Nanobody substitutions against a Campylobacter DUF2314 protein

The surface that this nanobody covers on the DUF2314 domain-containing protein from Campylobacter is a patch of strands and adjoining loops, where hydrophobic and aromatic side chains lie beside acidic ones.

Target sequence: MIKFELDDVESYKLEFGDKFYLPEREKRQNLRTGDIVKLIFRFEDDEFAQVERMWVVVSETNNGKFTGILDNEPFTKGCLNAGDEIKFNYKNVLEIYKDDEN

Starting nanobody sequence: QVQLVESGGALVQPGGSLRLSCAASGFSVSDSLMRWYRQAPGKEREWVAYILALSGTISYEDSVKGRFTISRDDARNTVYLQMNSLKPEDTAVYYCAKLNLSTIYEPSNSWGQGTQVTVSS

Here is the predicted structure of the unmutated complex.
Amino acid sequence: MIKFELDDVESYKLEFGDKFYLPEREKRQNLRTGDIVKLIFRFEDDEFAQVERMWVVVSETNNGKFTGILDNEPFTKGCLNAGDEIKFNYKNVLEIYKDDEN
Amino acid sequence: QVQLVESGGALVQPGGSLRLSCAASGFSVSDSLMRWYRQAPGKEREWVAYILALSGTISYEDSVKGRFTISRDDARNTVYLQMNSLKPEDTAVYYCAKLNLSTIYEPSNSWGQGTQVTVSS
Repeated sequence: MIKFELDDVESYKLEFGDKFYLPEREKRQNLRTGDIVKLIFRFEDDEFAQVERMWVVVSETNNGKFTGILDNEPFTKGCLNAGDEIKFNYKNVLEIYKDDEN
Repeated sequence: QVQLVESGGALVQPGGSLRLSCAASGFSVSDSLMRWYRQAPGKEREWVAYILALSGTISYEDSVKGRFTISRDDARNTVYLQMNSLKPEDTAVYYCAKLNLSTIYEPSNSWGQGTQVTVSS
């Protein structure tokens, strides 16, 4: 059975510095319901490892803990499907979708 | 060609109701993340309600919960926003949008022209 973990992108920022851009920490910590974020999903089993960057729509927030709904269909089958709940925190947030600003 | 046409905006008194329509062409509303946004004078555009493409999950911005209802008529390829218990603070141009959340390409939006809602005492 394939399992997944979410990457900690804060560790990437620490390791790669100026070459690795993240949304402001304050914004990643203060997500609201309806915000759309990209997370890094790391899928693996005994013979397989795959990374997918997918969008999640925030459905609930509770003291810096977020629940979202996966809104992409994974290429990796047998673990997650679109519509599944994903729990995460600010350290997992690679990107925040921004509406066009005019 | 993707096209979104909003209608139903009007001048109403506080406590009134309106139903906005977003007629879509060039794509299927059932296959897209559909959002209603609004923009009040001098303010940034903000989302109000959405229906997720794949799961069909519906959500609302806090200030409209319990008052607004988003719905979708797939046969007419139309998205609706039923607005009840309207307040002066709901005064805005309301826009329908189609969001494409690609894992490969930059996410994109398609917008309608907007429809004006004015709630005036």

All structures and binding outcomes here are computer predictions, not measurements. Residues are numbered sequentially along each chain, without an antibody numbering scheme. Each step alters the current lead, the best design so far, and CDR1 to CDR3 are the binder's variable loops.

Step 1. Binder R35, in CDR1, hydrogen bonds to the backbone of target G34 and rests against I36. What does R to S at position 35 do?

Result: The variant underperforms the starting design in silico and has no reliable predicted pose. Serine is probably too short to reach either partner.

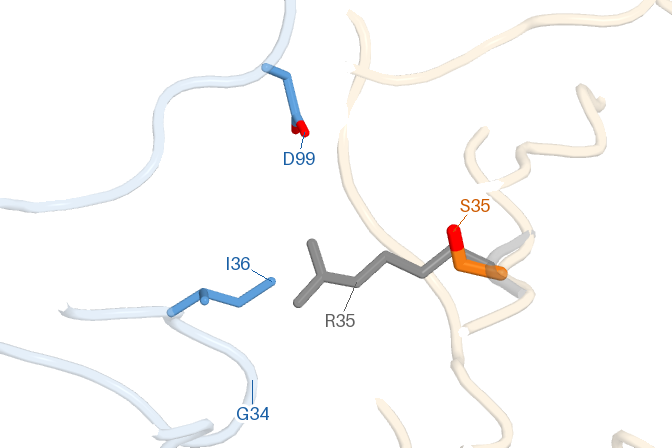
R to S at position 35, overlaid on the earlier pose, with the old side chain gray, the new one orange and target G34, I36 and D99 blue. In every panel, a dashed line is a polar contact in that particular model; the text goes by what most predictions agree on, which may be fewer bonds.

Step 2. Binder S55 in CDR2 grazes target I69 and G83, while binder S102 in CDR3 makes a backbone hydrogen bond to target W55. What follows from S to T at position 55 with S to R at position 102?

Result: In silico, the pair underperforms the current lead and cannot be placed with confidence. A bulky arginine might disturb the backbone bond, but either substitution could be responsible.

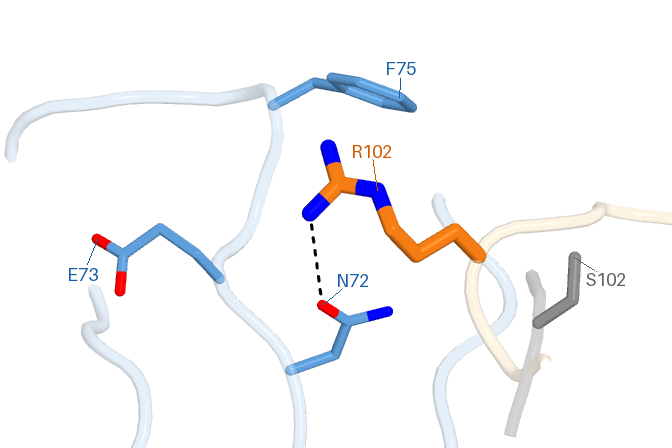
S to R at position 102, with target N72, E73 and F75.

Step 3. Binder L33 in CDR1 lightly touches target I36 and D71, and binder Y50 in CDR2 lies against target G34 and V57. How does L to I at position 33 with Y to S at position 50 fare?

Result: It underperforms in silico, with no dependable pose. Losing the aromatic ring plausibly leaves a gap, although the two effects are not separated.

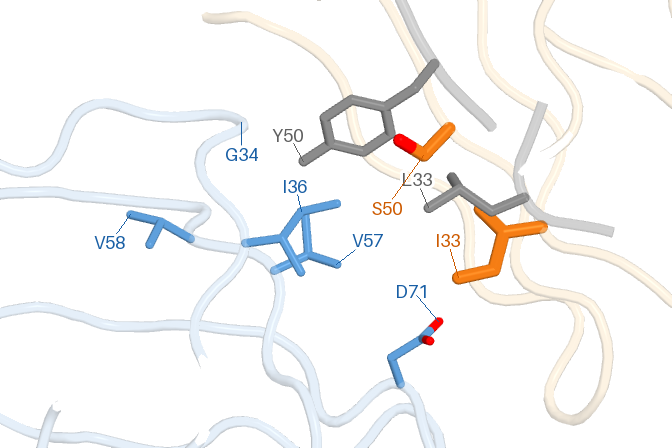
L to I at position 33 and Y to S at position 50, with target G34, I36, V57, V58 and D71.

Step 4. Binder N109, in CDR3, sits against target D100. What is the effect of N to Q at position 109?

Result: Predicted binding is about unchanged. Glutamine hydrogen bonds to target Y97 and contacts Y97, D99 and D100, but the cost of ordering a longer side chain may offset these gains. The current lead keeps N109.

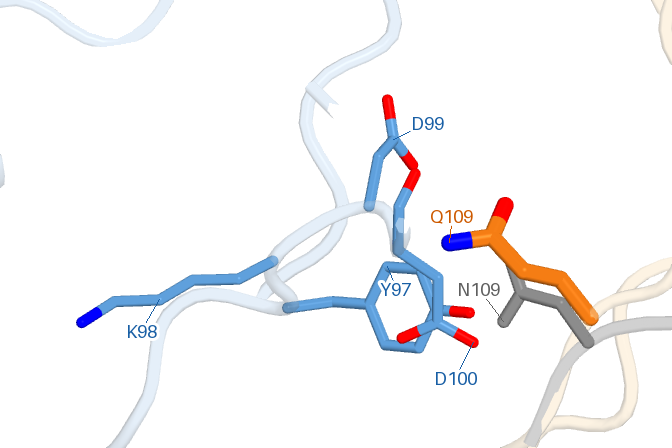
N to Q at position 109, with target Y97, K98, D99 and D100.

Step 5. Binder P107, in CDR3, nestles against target W55 and Y97. What happens with P to L at position 107?

Result: Leucine underperforms proline in silico, and the binder's placement is uncertain. Proline likely stiffens the loop while fitting compactly against the aromatic rings.

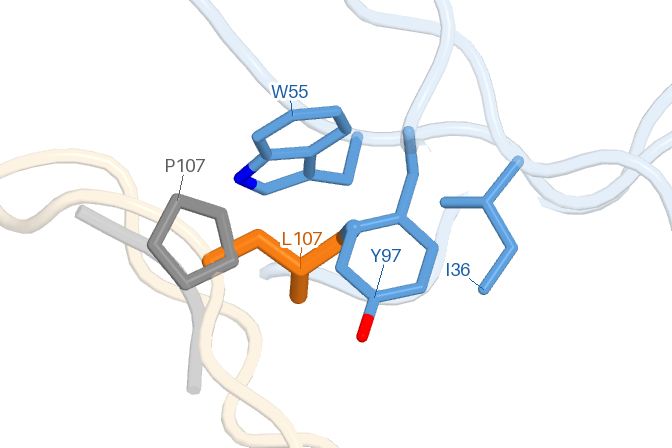
P to L at position 107, with target I36, W55 and Y97.

Step 6. Binder S55 only brushes target I69 and G83. How does S to F at position 55 compare?

Result: The designs are about level in silico, so serine stays. Phenylalanine leans on target G83. Binder R35 gains a salt bridge to target D99, and binder Y50 a hydrogen bond to the target's G34 backbone. Packing is lost at target T33, I36 and N72, so the changes may cancel.

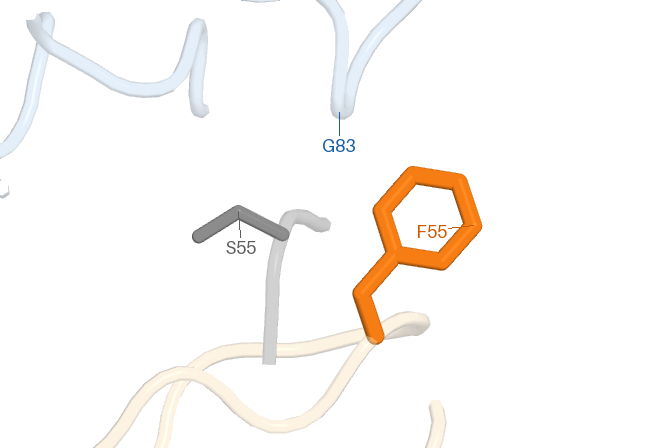
S to F at position 55 near target G83, with the old binder overlaid on the new pose.

Step 7. With binder P107 resting on target W55 and Y97, what does P to Y at position 107 bring?

Result: The variant underperforms in silico and yields no trustworthy pose. Neither leucine nor tyrosine replaces proline, suggesting that loop shape matters more here than hydrophobic bulk.

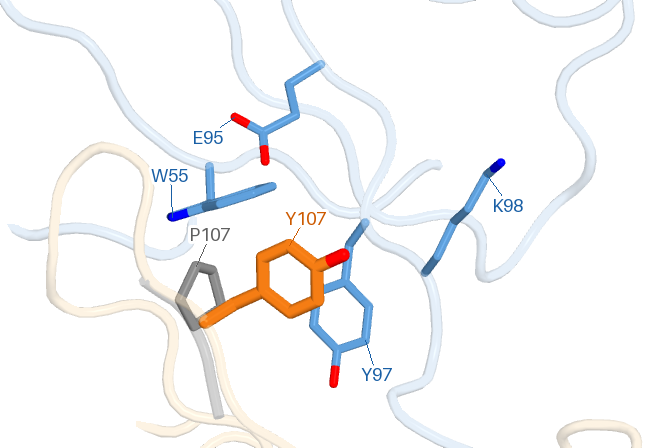
P to Y at position 107, with target W55, E95, Y97 and K98.

Step 8. Binder N109 still contacts target D100. What about N to T at position 109?

Result: Threonine outperforms asparagine in silico by a wide margin, and this variant becomes the current lead. T109 hydrogen bonds to target Y97 through both backbone and side chain. Binder S108 adds a backbone bond to the same tyrosine, while binder L99 loses its packing there. A short, branched side chain may align the loop in a way that asparagine and glutamine do not.

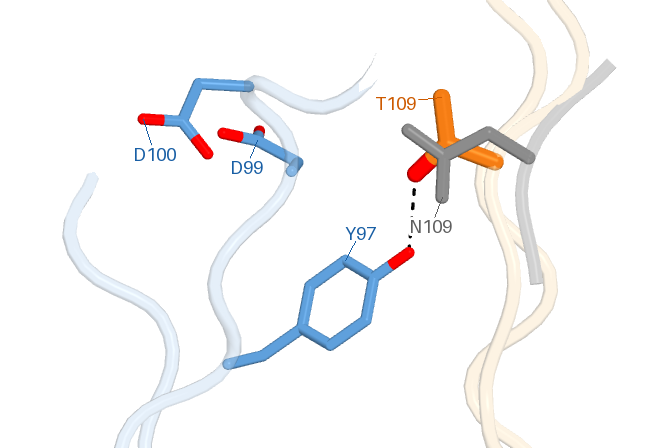
N to T at position 109, with target Y97, D99 and D100.

Step 9. Binder L101, in CDR3, fits against target I36, W55 and Y97 and makes a backbone hydrogen bond to N72. What does L to I at position 101 do?

Result: It underperforms the current lead in silico. Isoleucine trades contact with target I36 for D71 and adds a backbone bond to W55. Despite gains by binder L54 and L99, binder T109 loses its backbone bond to target Y97. The different branching may shift the loop unfavorably.

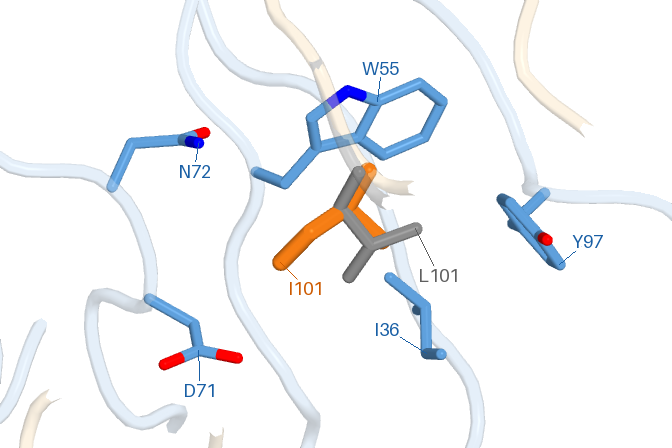
L to I at position 101, with target I36, W55, D71, N72 and Y97.

Step 10. Binder Y50 now rests on target V57. How does Y to R at position 50 fare?

Result: In silico it underperforms heavily, with no reliable pose. A flexible, charged side chain is probably a poor substitute for a ring beside hydrophobic valine.

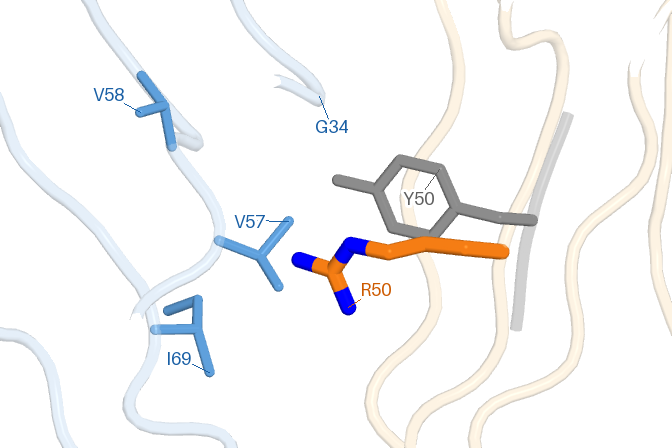
Y to R at position 50, with target G34, V57, V58 and I69.

Step 11. Binder L33 skims target D71, and binder S55 skims target I69 and G83. What follows from L to I at position 33 with S to D at position 55?

Result: The pair greatly underperforms in silico, and its pose is unresolved. Aspartate may be unwelcome near target I69 and the acidic D71, but isoleucine could also contribute.

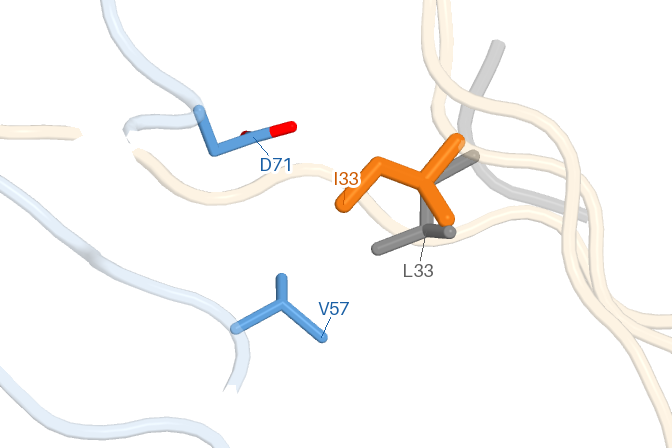
L to I at position 33, with target V57 and D71.

Step 12. In CDR3, binder I104 has no persistent target contact, and binder S108 makes a backbone hydrogen bond to target Y97. What comes of I to T at position 104 with S to H at position 108?

Result: The variant roughly matches the current lead in silico and is not kept. T104 finds no regular partner, H108 retains the bond, and binder L99 regains packing on target Y97. The tolerance may arise because neither replaced side chain carries a contact.

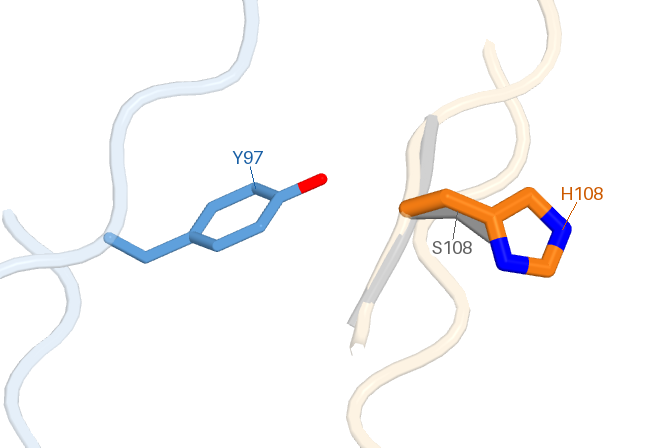
S to H at position 108, with target Y97.

Step 13. Binder L99, in CDR3, makes only glancing contact with target I36, Y97 and D99. What is the effect of L to I at position 99?

Result: Isoleucine outperforms leucine in silico and joins T109 in the current lead. It settles against target I36 and Y97, so branching nearer the backbone seems to fill this space better. Binder Y50 gains contact with target G34, binder L101 shifts from target Y97 to D71, and binder S108 loses its backbone bond.

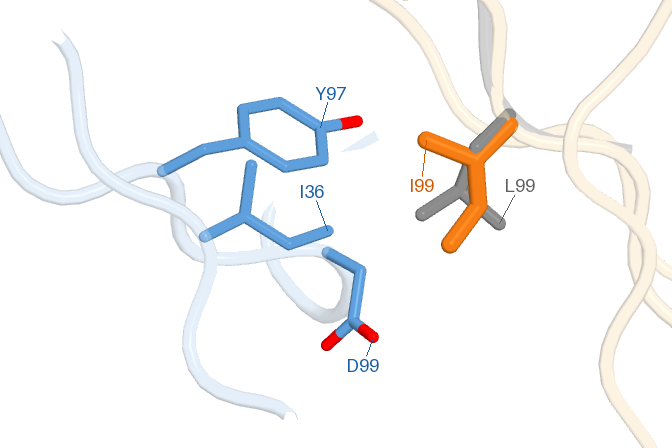
L to I at position 99, with target I36, Y97 and D99.

Step 14. Binder T109 hydrogen bonds to target Y97 through backbone and side chain. What happens with T to K at position 109?

Result: Lysine underperforms by a large margin in silico. It forms a salt bridge with target D99 and touches Y97, but the hydrogen bonds vanish and packing is lost at target I36, D71 and E73. Charge pairing apparently cannot replace threonine's close fit.

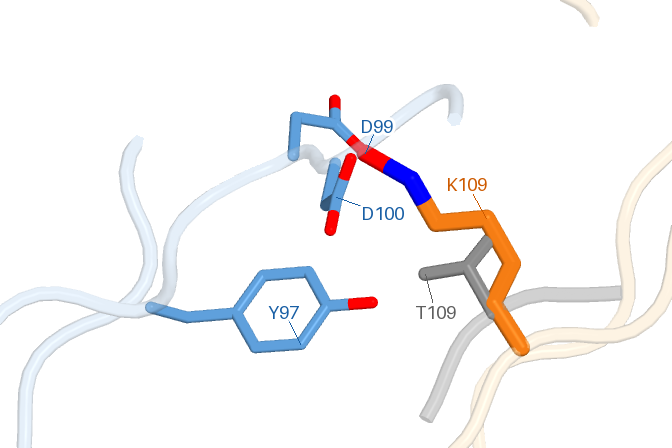
T to K at position 109, with target Y97, D99 and D100.

Step 15. Binder L54, in CDR2, lies against target N72, E73 and A82. How does L to I at position 54 compare?

Result: The prediction hardly moves, and leucine stays. Isoleucine keeps target N72 and A82, suggesting that the E73 contact matters little.

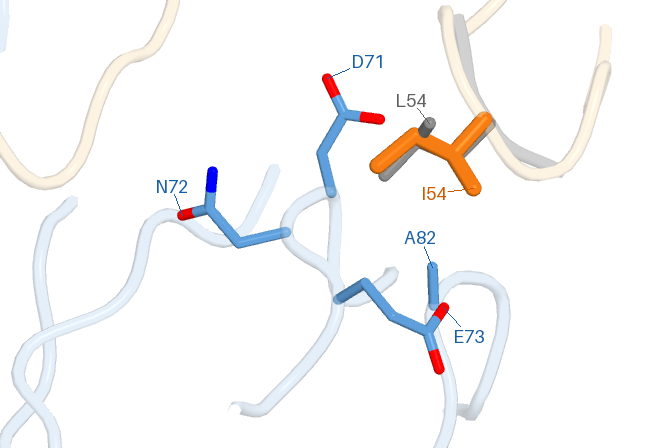
L to I at position 54, with target D71, N72, E73 and A82.

Step 16. Binder S55 is just within reach of target I69, A82 and G83. What does S to T at position 55 do alone?

Result: This substitution underperforms in silico. Threonine presses on target A82 and G83, while binder L52 loses target D71. Since phenylalanine is tolerated in an earlier lead, branching near the backbone is a likelier cause than size.

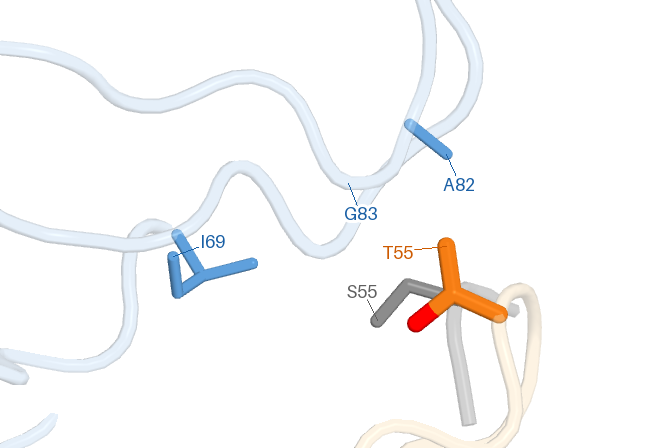
S to T at position 55, with target I69, A82 and G83.

Step 17. Binder I99 sits against target I36 and Y97. What does I to Y at position 99 bring?

Result: In silico, tyrosine underperforms severely. It keeps both partners and adds a hydrogen bond to target D99, but binder Y37, L52 and L54 lose packing on target D99, D71 and E73, respectively. The large ring may push other parts of the interface apart.

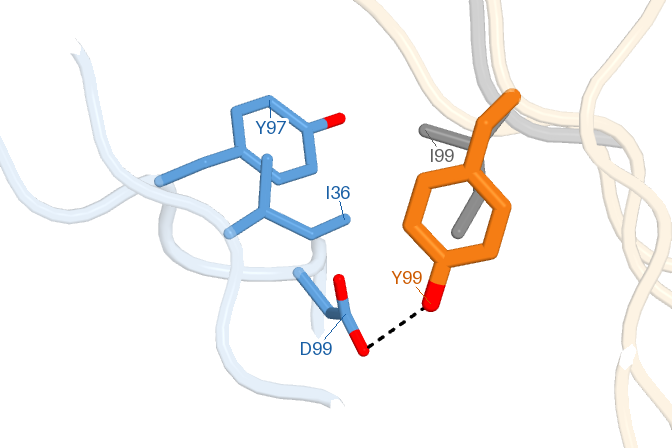
I to Y at position 99, with target I36, Y97 and D99.

Step 18. Binder T103, in CDR3, contacts target M54 and N72. What about T to N at position 103?

Result: It is roughly a tie in silico, and threonine remains. Asparagine keeps only target N72, while binder I104 gains contact with target F75, perhaps compensating.

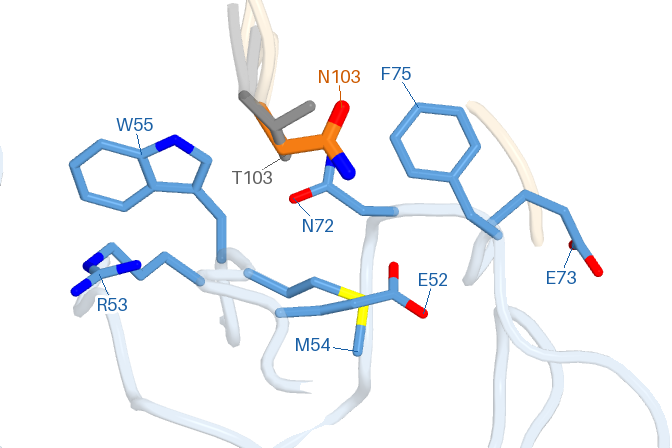
T to N at position 103, with target residues including M54, N72 and F75.

Step 19. Binder S32 in CDR1 has no lasting target contact, and binder A53 in CDR2 grazes target D71. How does S to Y at position 32 with A to H at position 53 fare?

Result: The pair outperforms the current lead in silico and is kept. Neither new residue touches the target consistently. Binder I99 gains contact with target D99, while binder Y50 and L54 lose target G34 and E73, respectively. These contacts do not explain the gain, and neither substitution can be credited alone.

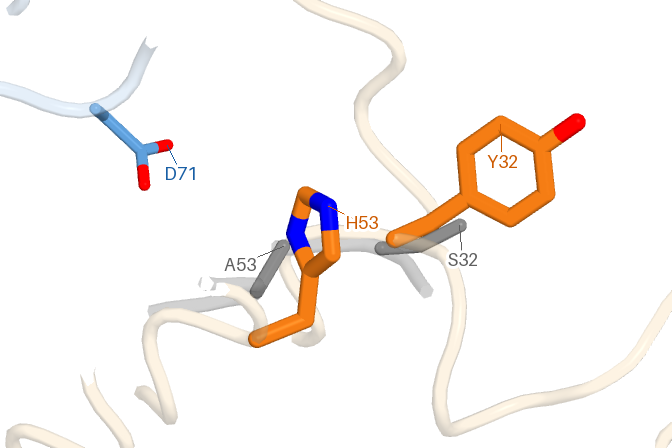
S to Y at position 32 and A to H at position 53, with target D71.

The best design overall carries S to Y at position 32, A to H at position 53, L to I at position 99 and N to T at position 109. It far outperforms the starting design in silico, and its interface is predicted with confidence.

Final sequence: QVQLVESGGALVQPGGSLRLSCAASGFSVSDYLMRWYRQAPGKEREWVAYILHLSGTISYEDSVKGRFTISRDDARNTVYLQMNSLKPEDTAVYYCAKINLSTIYEPSTSWGQGTQVTVSS

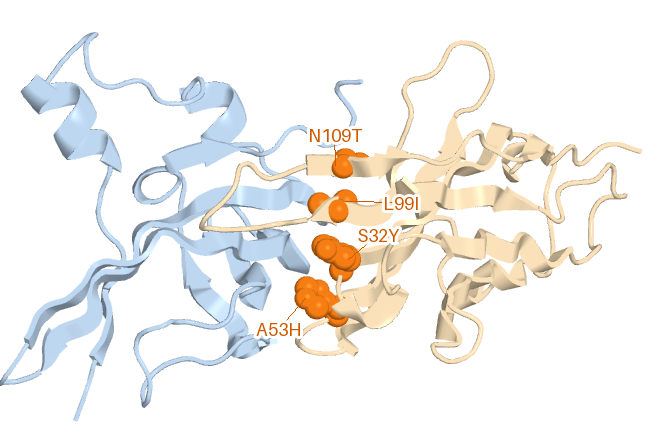
The whole final complex, with the target pale blue, the binder pale orange and side chains that differ from the start as orange spheres.

Against this target, the predictions favor a CDR3 that fits closely around target I36, W55 and Y97 and makes backbone hydrogen bonds to W55, N72 and Y97. In the binder, that means a small hydroxyl-bearing threonine at 109, isoleucine at 99, leucine at 101 and a rigid proline at 107. Even the choice between leucine and isoleucine matters at 99 and 101.

Around that core, the favored binder keeps a long R35 reaching target G34 and D99 and an aromatic Y50 on target V57. Its hydrophobic L52 and L54 cover target I69, D71, N72 and A82, and its framework Y37, W47 and W111 add contacts that no substitution tests. Binder positions 54, 103, 104 and 108 tolerate the substitutions tried, and Y32 with H53 is favored as a pair.

The predictions disfavor serine at binder position 35, arginine at 50, threonine at 55, a bulky ring at 99, lysine at 109 and larger residues at 107. An added hydrogen bond or salt bridge does not appear to pay when it costs the surrounding fit.